Biochemist: The target is a putative NagC-like transcriptional regulator, with this sequence: MQRTGFNNARVRQANKSIFLSHLWREKQLSKSQLSQLTGLSIPAVSNILAELLSEGLIGHSTEHLSKRGVNSGSYQIPSTAPGHCA

The starting nanobody, numbered sequentially rather than by an antibody scheme, is: QVQLVESGGGLVQTGGSLRLSCAASGRTDDLEITGWFRQAPGKEREFVSSIAWGKVPPFYANSVKGRFTISRDNAKNTVYLQMNSLKAEDTAVYYCAALIEIGSPGKPGKLIFYWGQGTQVTVSS

The two are predicted to dock like this:
């Protein structure tokens, strides 16, 4: 899978849309899952998630059940009741 | 606010095709992602396909890859789901859904979800 080559502003917008699409589809995803889905390195994934968190567009849950010491918290689009469509 | 209106559902035989339309109206300037979910009787609502308004490839559930194609017409604010090679398990109510980012300069953004009323697709053998 090939990453898109854009200038910085277009790369940030494309990554935003890609990550929101995955999170919308899968409800919750970890950094490693997002790395696998997007083909991006863990540091790149972390940077994108930090931007989305700072923008208030996603949330982070540390409810991990792993005893293996892996800090694998998950990320989600904040739950809102579906709007009643007219 | 945004309204979503689905159309194109109906009764079709196995192996047949249908095209669903989802027309968006109202404040559509901030649409980020539009997509389709479906719910069969007695089952949980499941993701089918989505398309972002940027230059991002569409996504498909594994069960529909190769058979369904999502596309959009930006001038009409309409998203289409072309469903080919339909199977009995595709029978469901299909819901259009949209994810919209709302924000003001200098403030954090906010995501809002909108859902259509649903359109019935029935695939008979």
């Amino acid at each position: 899978m090939q990453r898109t080559g854009f200038n910085n502003a277009r790369v940030r917008q494309a990554n935003k849309s890609i990550f929101l699409s995955h999170l919308w589809r899968e409800k919750q995803l970890s950094k490693s899952q997002l790395s696998q889905l997007t083909g991006l390195s863990i540091p790149a994934v972390s940077n994108i998630l930090a931007e989305l968190l700072s923008e208030g567009l996603i949330g982070h849950s540390t409810e991990h059940l792993s005893k293996r010491g892996v800090n694998s918290g998950s990320y989600q689009i904040p739950s809102t009741a579906p709007g009643h469509c007219a | 606010q945004v309204q979503l209106v689905e159309s194109g559902g109906g009764l079709v035989q196995t192996g047949g095709s249908l095209r669903l339309s989802c027309a968006a109206s109202g404040r559509t300037d901030d649409l980020e992602i539009t997509g389709w979910f479906r719910q069969a009787p007695g089952k949980e609502r499941e993701f089918v396909s989505s398309i972002a308004w940027g230059k991002v490839p569409p996504f498909y559930a594994n069960s529909v890859k190769g058979r369904f194609t999502i596309s959009r017409d930006n001038a009409k604010n309409t998203v289409y789901l072309q469903m080919n090679s339909l199977k009995a398990e595709d029978t469901a109510v299909y819901y259009c859904a949209a994810l919209i980012e709302i924000g003001s300069p200098g403030k954090p953004g906010k995501l809002i979800f909108y859902w259509g009323q649903g359109t019935q697709v029935t695939v008979s053998s």

Structural biologist: Every structure and binding effect we discuss is a computed prediction, not a measurement.

Biochemist: Compared with the starting template, does F59L/L99N/Y114R improve binding?

Structural biologist: No, predicted binding is on a par, so the template stays. Binder L59 keeps target S21 but loses H22 and R25, binder position 99 trades target W24 for L20, and R114 finds no lasting partner. The pose shifts, breaking binder E101's salt bridge to target K16 while bringing framework F37 and F47 against target I77 and W24. Gains and losses may cancel.

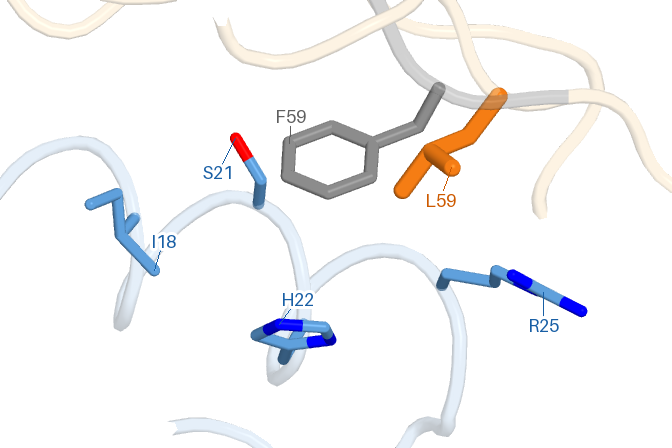
F59L near target I18, S21, H22 and R25, with the old side chain gray, the new one orange and target residues blue. These views use one predicted model apiece and draw its polar contacts as dashes; the discussion ignores those that don't recur across predictions.

Biochemist: Does T34P/S50V/A52G improve complementarity at the interface?

Structural biologist: No, predicted binding worsens. In the template, binder S50 rests against target W24, T34 grazes it, and binder A52 skims target S17 and S21. The variant cannot be placed reliably. Proline and glycine might disturb the backbone supporting this surface, but the three edits cannot be separated.

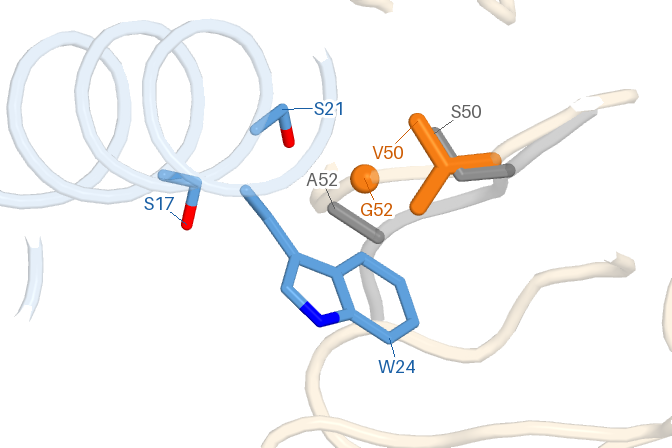
S50V and A52G laid onto the template's pose, near target S17, S21 and W24.

Biochemist: Does I33N/V56N/G109Y make a better or a worse binder?

Structural biologist: A worse one, by prediction, with no dependable pose. In the template, I33 covers target L20, S21 and W24, V56 meets target I18, and G109 makes a backbone hydrogen bond with target E55. Polar asparagines probably suit those nonpolar contacts poorly, though the bulky tyrosine could also contribute.

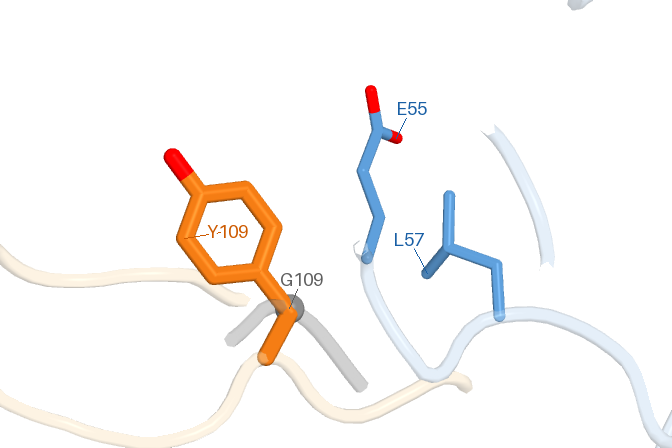
G109Y overlaid on the template's pose, beside target E55 and L57.

Biochemist: Suppose someone swaps in I33V/P108R/F113S. Is that an upgrade?

Structural biologist: Yes, a predicted upgrade, and it becomes the template. In CDR3, F113 lies against target W24, I77 and T80, whereas the small S113 hydrogen-bonds to that tryptophan and touches target P82. Binder R108 hydrogen-bonds to the backbone of target L53 and S54, where proline only brushes target E55. Binder V33 keeps target S21 and W24, and binder E32 picks up target L20. The new hydrogen bonds may help, but the pose also shifts, so the credit belongs to the set.

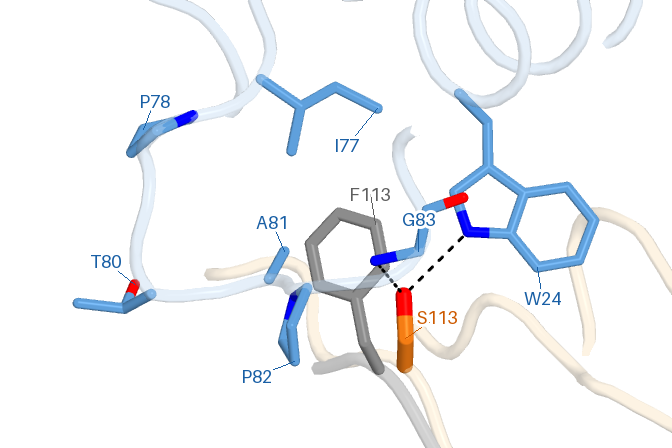
F113S among target residues including W24, I77, T80 and P82.

Biochemist: Would E101I/G103R/K110R tighten or loosen the grip on the target?

Structural biologist: Neither, the prediction suggests, and the template stands. Binder I101 loses the salt bridge to target K16, but also sheds a like-charge approach to target E55 and still meets target L57. Binder R103 adds a salt bridge to E55, while position 110 stays peripheral. Exchanging one ion pair for another seems to bring no net benefit.

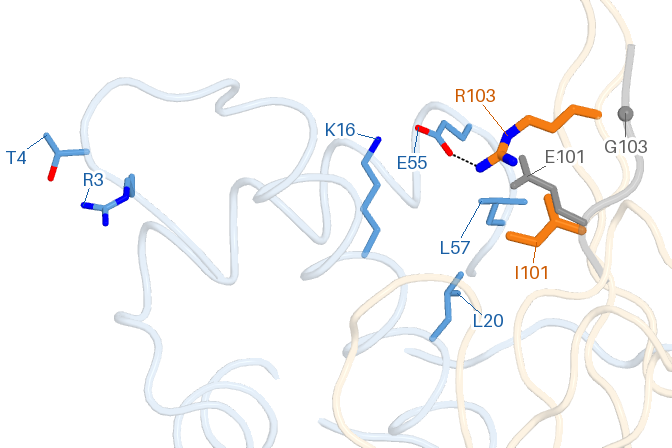
E101I and G103R with target residues including K16, L20, E55 and L57.

Biochemist: Does the K55W/K110R version bind better than the template?

Structural biologist: Yes, computed binding improves, and both edits carry forward. In CDR2, K55 has no stable target contact, while W55 lies against target R10. An aromatic ring is a more natural neighbor for arginine than another positive charge. Binder position 110 only grazes target L57 either way, so tryptophan is the likelier contributor, though it is not tested alone.

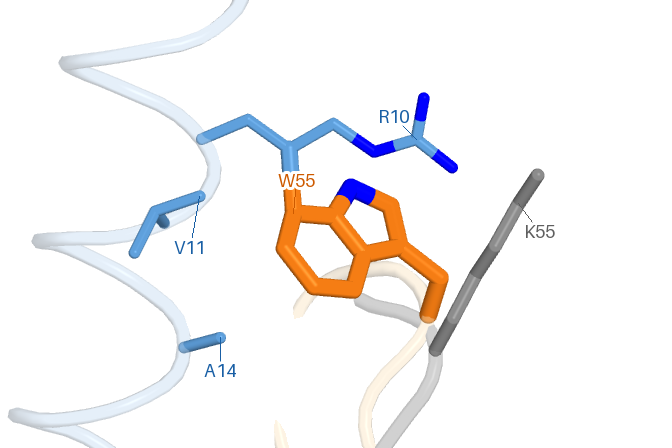
K55W beside target R10, V11 and A14.

Biochemist: Does A97L/R108S/S113D give a more complementary interface?

Structural biologist: No, predicted binding worsens sharply, and no trustworthy pose emerges. In the template, A97 sits against target W24, S113 hydrogen-bonds to it, and R108 lies along target E55 and G56. A leucine at 97 may crowd the tryptophan, but the new charge and the loss of arginine are mixed into the result.

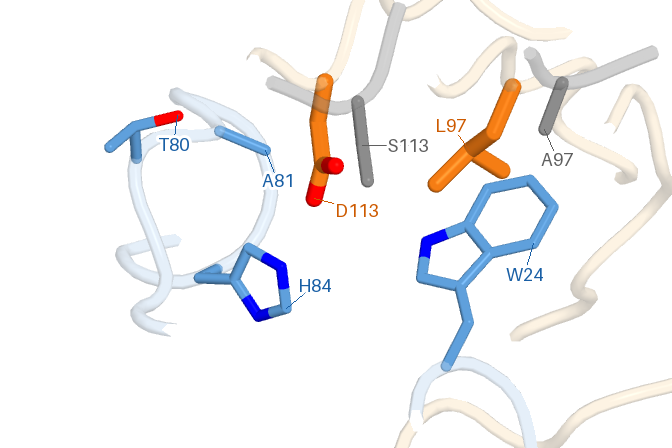
S113D and A97L with target W24, T80, A81 and H84.

Biochemist: Is the binder better or worse with E101V?

Structural biologist: Neither; predicted binding stays comparable, and the template keeps its glutamate. Binder V101 still meets target L57, losing both the salt bridge to target K16 and the like-charge approach to target E55. Binder G106 gains a backbone hydrogen bond to E55, while binder W55 and S113 let go of target R10 and W24. These changes seem to balance out.

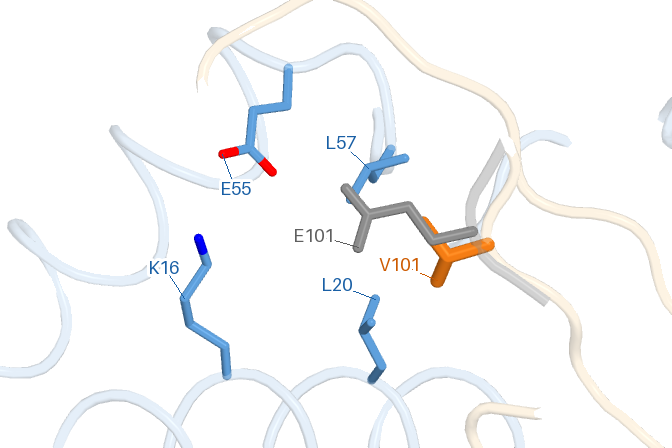
E101V near target K16, L20, E55 and L57.

Biochemist: Would swapping in T34I/G54L/Y114E be an upgrade?

Structural biologist: Yes, a computed upgrade, so this is the new template. Binder T34 only brushes target W24, and binder Y114 skims target P82 and G83. None of the three new side chains holds a steady contact with the target, so the contacts do not explain the gain.

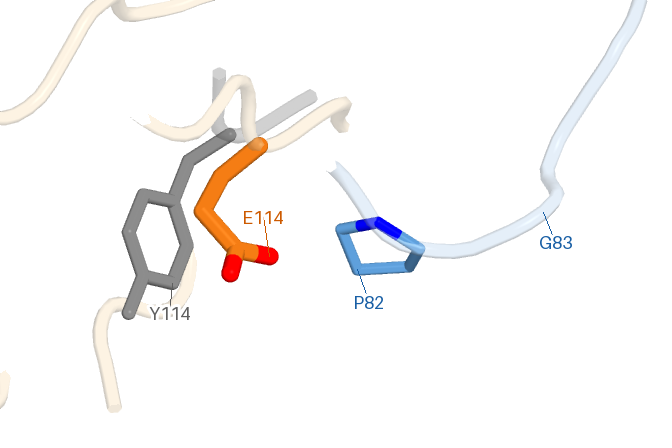
Y114E near target P82 and G83.

Biochemist: Does E32V/G109L/L111A/E114Y tighten or loosen the hold?

Structural biologist: It tightens the predicted hold, and all four are kept, returning 114 to tyrosine. Binder L109 retains the backbone hydrogen bond to target E55 and adds packing against target E55 and L57. Binder V32 swaps a hydrogen bond to target S17 for packing and stays on target L20. Meanwhile, binder A111 gives up most of leucine's contact with target L20, L57 and I77, along with a backbone hydrogen bond to target T80. The new nonpolar contacts may outweigh those losses.

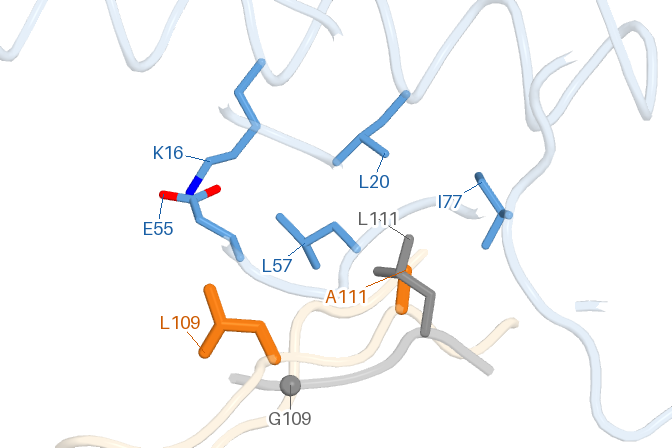
L111A and G109L with target K16, L20, E55, L57 and I77.

Biochemist: Against the template, does W53L/V56D/A111L improve binding?

Structural biologist: No, predicted binding declines, and the edits are dropped. Binder L111 regains target L20, L57 and I77, but binder L109 loses its hydrogen bond and packing with target E55, so the two leucines may compete for room. Binder D56 loses target A14 and puts a charge against nonpolar target I18, another plausible cost. Binder position 53 has no stable contact in either form.

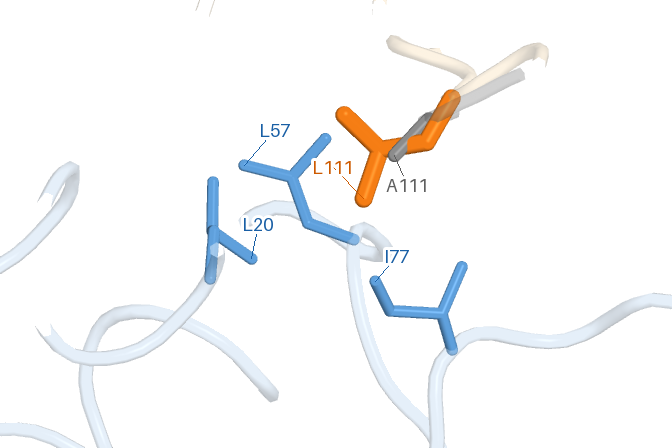
A111L facing target L20, L57 and I77.

Biochemist: Does E101I alone improve the fit at the interface?

Structural biologist: No, modelled binding is about the same, and glutamate stays. Binder I101 keeps the contact with target L57 and forfeits the salt bridge to target K16. That bridge seems dispensable, perhaps because pairing charges barely repays the cost of stripping away their water.

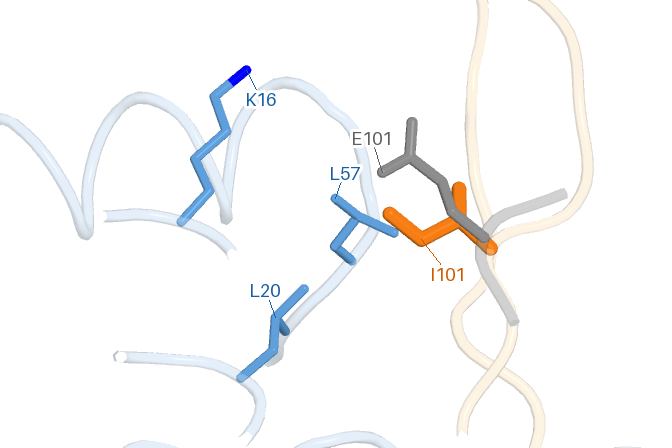
E101I beside target K16, L20 and L57.

Biochemist: Does A52V turn this into a better or a worse binder?

Structural biologist: A better one in the prediction, and V52 joins the template. Alanine at this CDR2 position hardly reaches target S17 and S21, whereas valine sits against S17. Its two extra methyl groups probably fill a small gap beside the target helix. As the only edit in this round, it earns the credit.

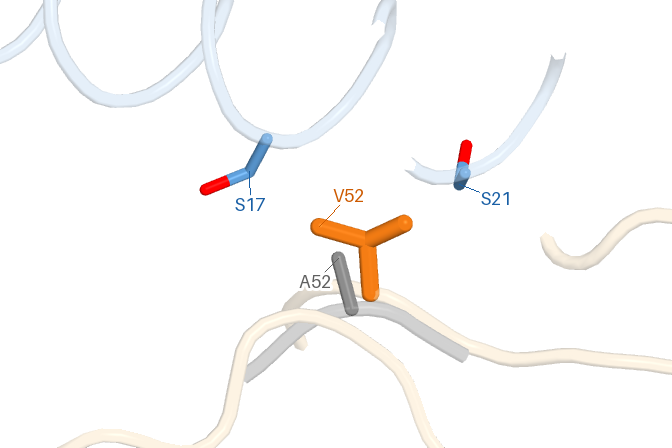
A52V next to target S17 and S21.

Biochemist: Suppose the edits are V33Y/W55V/A98I/A111Y. An upgrade?

Structural biologist: No, a large computed downgrade, with no reliable placement. In the template, V33 meets target S21 and W24, W55 rests on target A14, and binder A98 and A111 make only glancing contacts. Three small side chains grow at once, so overcrowding is a reasonable guess.

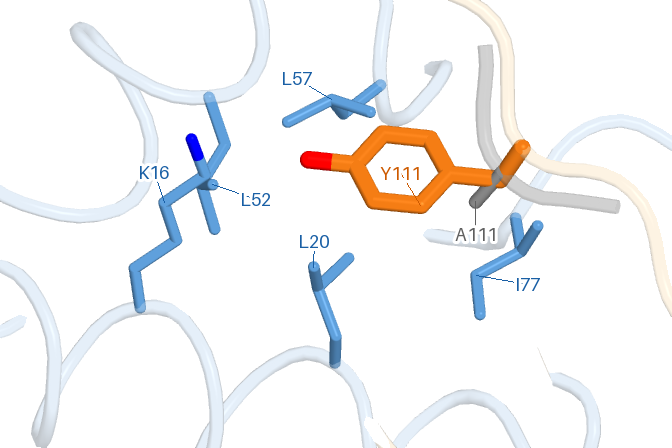
A111Y laid onto the template's pose, among target K16, L20, L52, L57 and I77.

Biochemist: Would F59L/A98V/L109A/A111R tighten or loosen the grip?

Structural biologist: Loosen it greatly, the prediction says, and the pose is uncertain. The edits shrink binder F59, which covers target H22 and R25, and binder L109, which covers target E55 and L57. Binder R111 would also bring a long, charged side chain toward nonpolar target L57 and I77. Lost packing and a poorly placed charge could both matter.

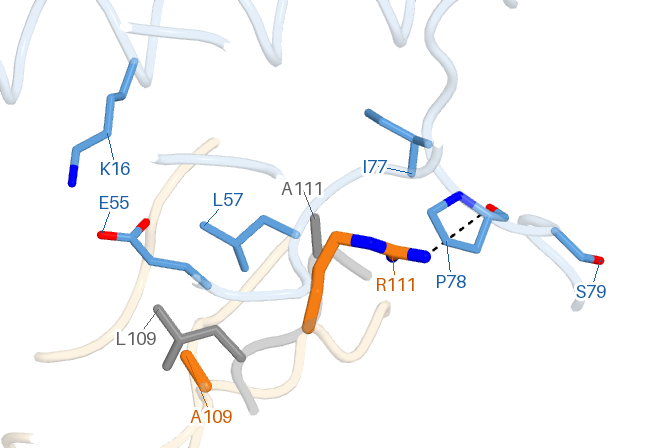
A111R and L109A overlaid on the template's pose, near target K16, E55, L57 and I77.

Biochemist: Does the A98T/L99F/R110N version improve on the template?

Structural biologist: No, predicted binding declines sharply, leaving no credible pose. Binder A98 and R110 scarcely reach the target, but L99 nestles among target L20, W24 and I77. A rigid phenyl ring may be too large for that space, although the other edits could alter the shape of CDR3.

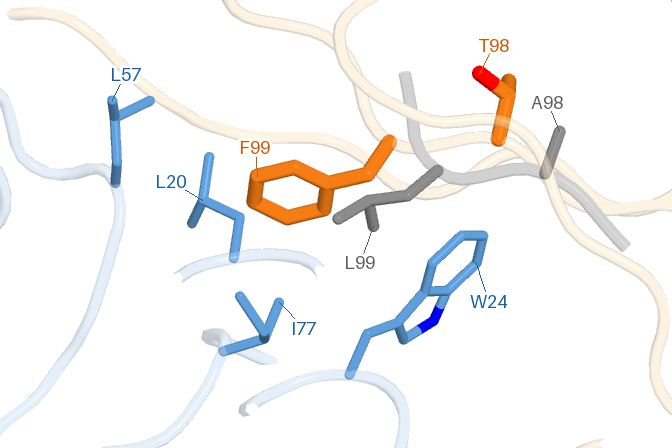
L99F and A98T placed on the template's pose, with target L20, W24, L57 and I77.

Biochemist: Does W55V/E101T/I112V/S113D improve complementarity?

Structural biologist: No, expected binding is comparable, so the template is unchanged. Binder position 55 moves from target A14 to I18, while binder L54 takes over A14. Binder T101 loses the bridge to target K16, and V112 still only grazes target T80. Binder D113 keeps the hydrogen bond to target W24 and adds packing there. Since W55V and S113D are tolerated here, their companion edits look more suspect in the earlier rounds, though the backgrounds differ.

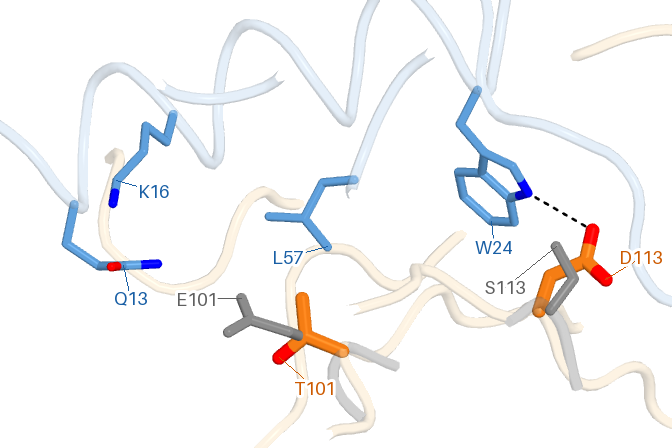
S113D and E101T with target Q13, K16, W24 and L57.

Biochemist: Does V52K/F59L/L99A give a better or a worse binder?

Structural biologist: A far worse one, as computed, and the binder finds no convincing position. Binder K52 puts a long, charged chain where valine fits against target S17. The other edits trim the side chains covering target H22 and R25, and target L20, W24 and I77. F59L appears in the neutral first round, so it need not be the main cause.

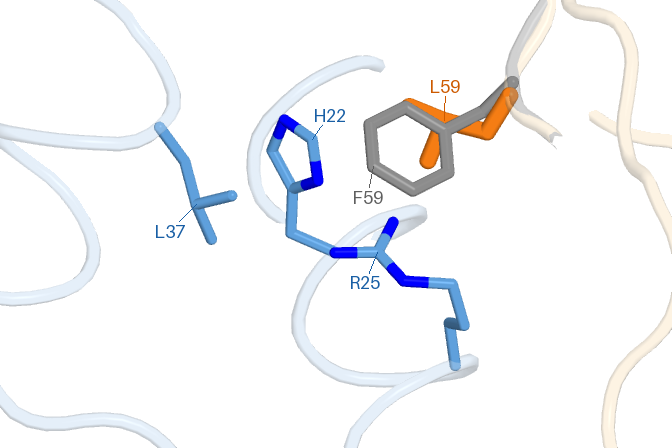
F59L laid onto the template's pose, near target H22, R25 and L37.

Biochemist: Would G35D/L99Q/R108S be an upgrade for binding?

Structural biologist: No, a steep predicted downgrade, without a dependable pose. Binder G35 lies just beside target W24, where aspartate would add bulk and charge. Binder Q99 would make a nonpolar contact polar, and S108 may no longer reach target G56. Because asparagine at 99 is tolerated in the first round's shifted pose, polarity there may not be the whole explanation.

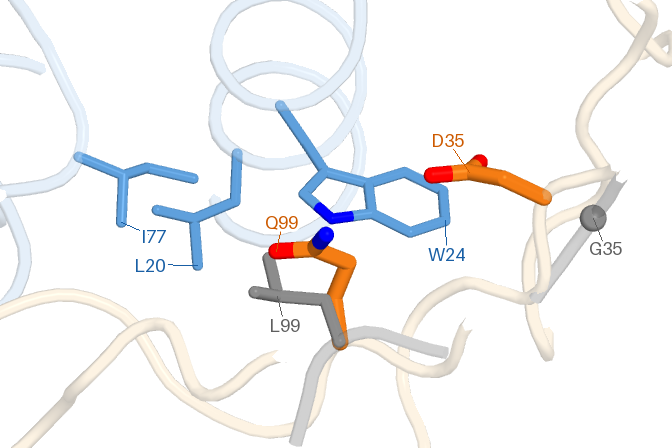
L99Q and G35D overlaid on the template's pose, beside target L20, W24 and I77.

Biochemist: Which design comes out best overall?

Structural biologist: The template left by the A52V round, which has a confidently modelled interface and is predicted to bind far better than the start. It carries E32V/I33V/T34I/A52V/G54L/K55W/P108R/G109L/K110R/L111A/F113S, and its sequence is: QVQLVESGGGLVQTGGSLRLSCAASGRTDDLVVIGWFRQAPGKEREFVSSIVWLWVPPFYANSVKGRFTISRDNAKNTVYLQMNSLKAEDTAVYYCAALIEIGSPGKRLRAISYWGQGTQVTVSS

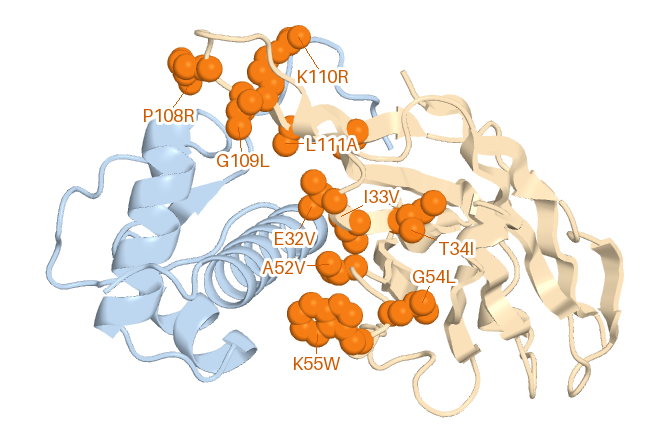
The whole final complex, with the target pale blue, the binder pale orange and side chains that differ from the start as orange spheres.

Biochemist: What does this target want from a binder?

Structural biologist: The predictions favor closely fitted, mostly nonpolar coverage of the target helix from Q13 to R25. Target W24 is central, surrounded by binder V33, F37, A97 and L99, with a small hydrogen-bonding residue at 113. Binder valines at 32, 52 and 56 cover target S17, I18 and L20. Aromatics flank them, with binder W53 and W55 at the target's Q13 and A14 end, and binder F47 and F59 at its R25 end.

At target E55 and L57, they favor binder L109 with its backbone hydrogen bond, paired with a small residue at 111. The salt bridge from binder 101 appears optional. They disfavor combinations that add bulk around target W24, strip away packing, or put polar and charged groups against target I18, L57 and I77, although those warnings all come from grouped edits.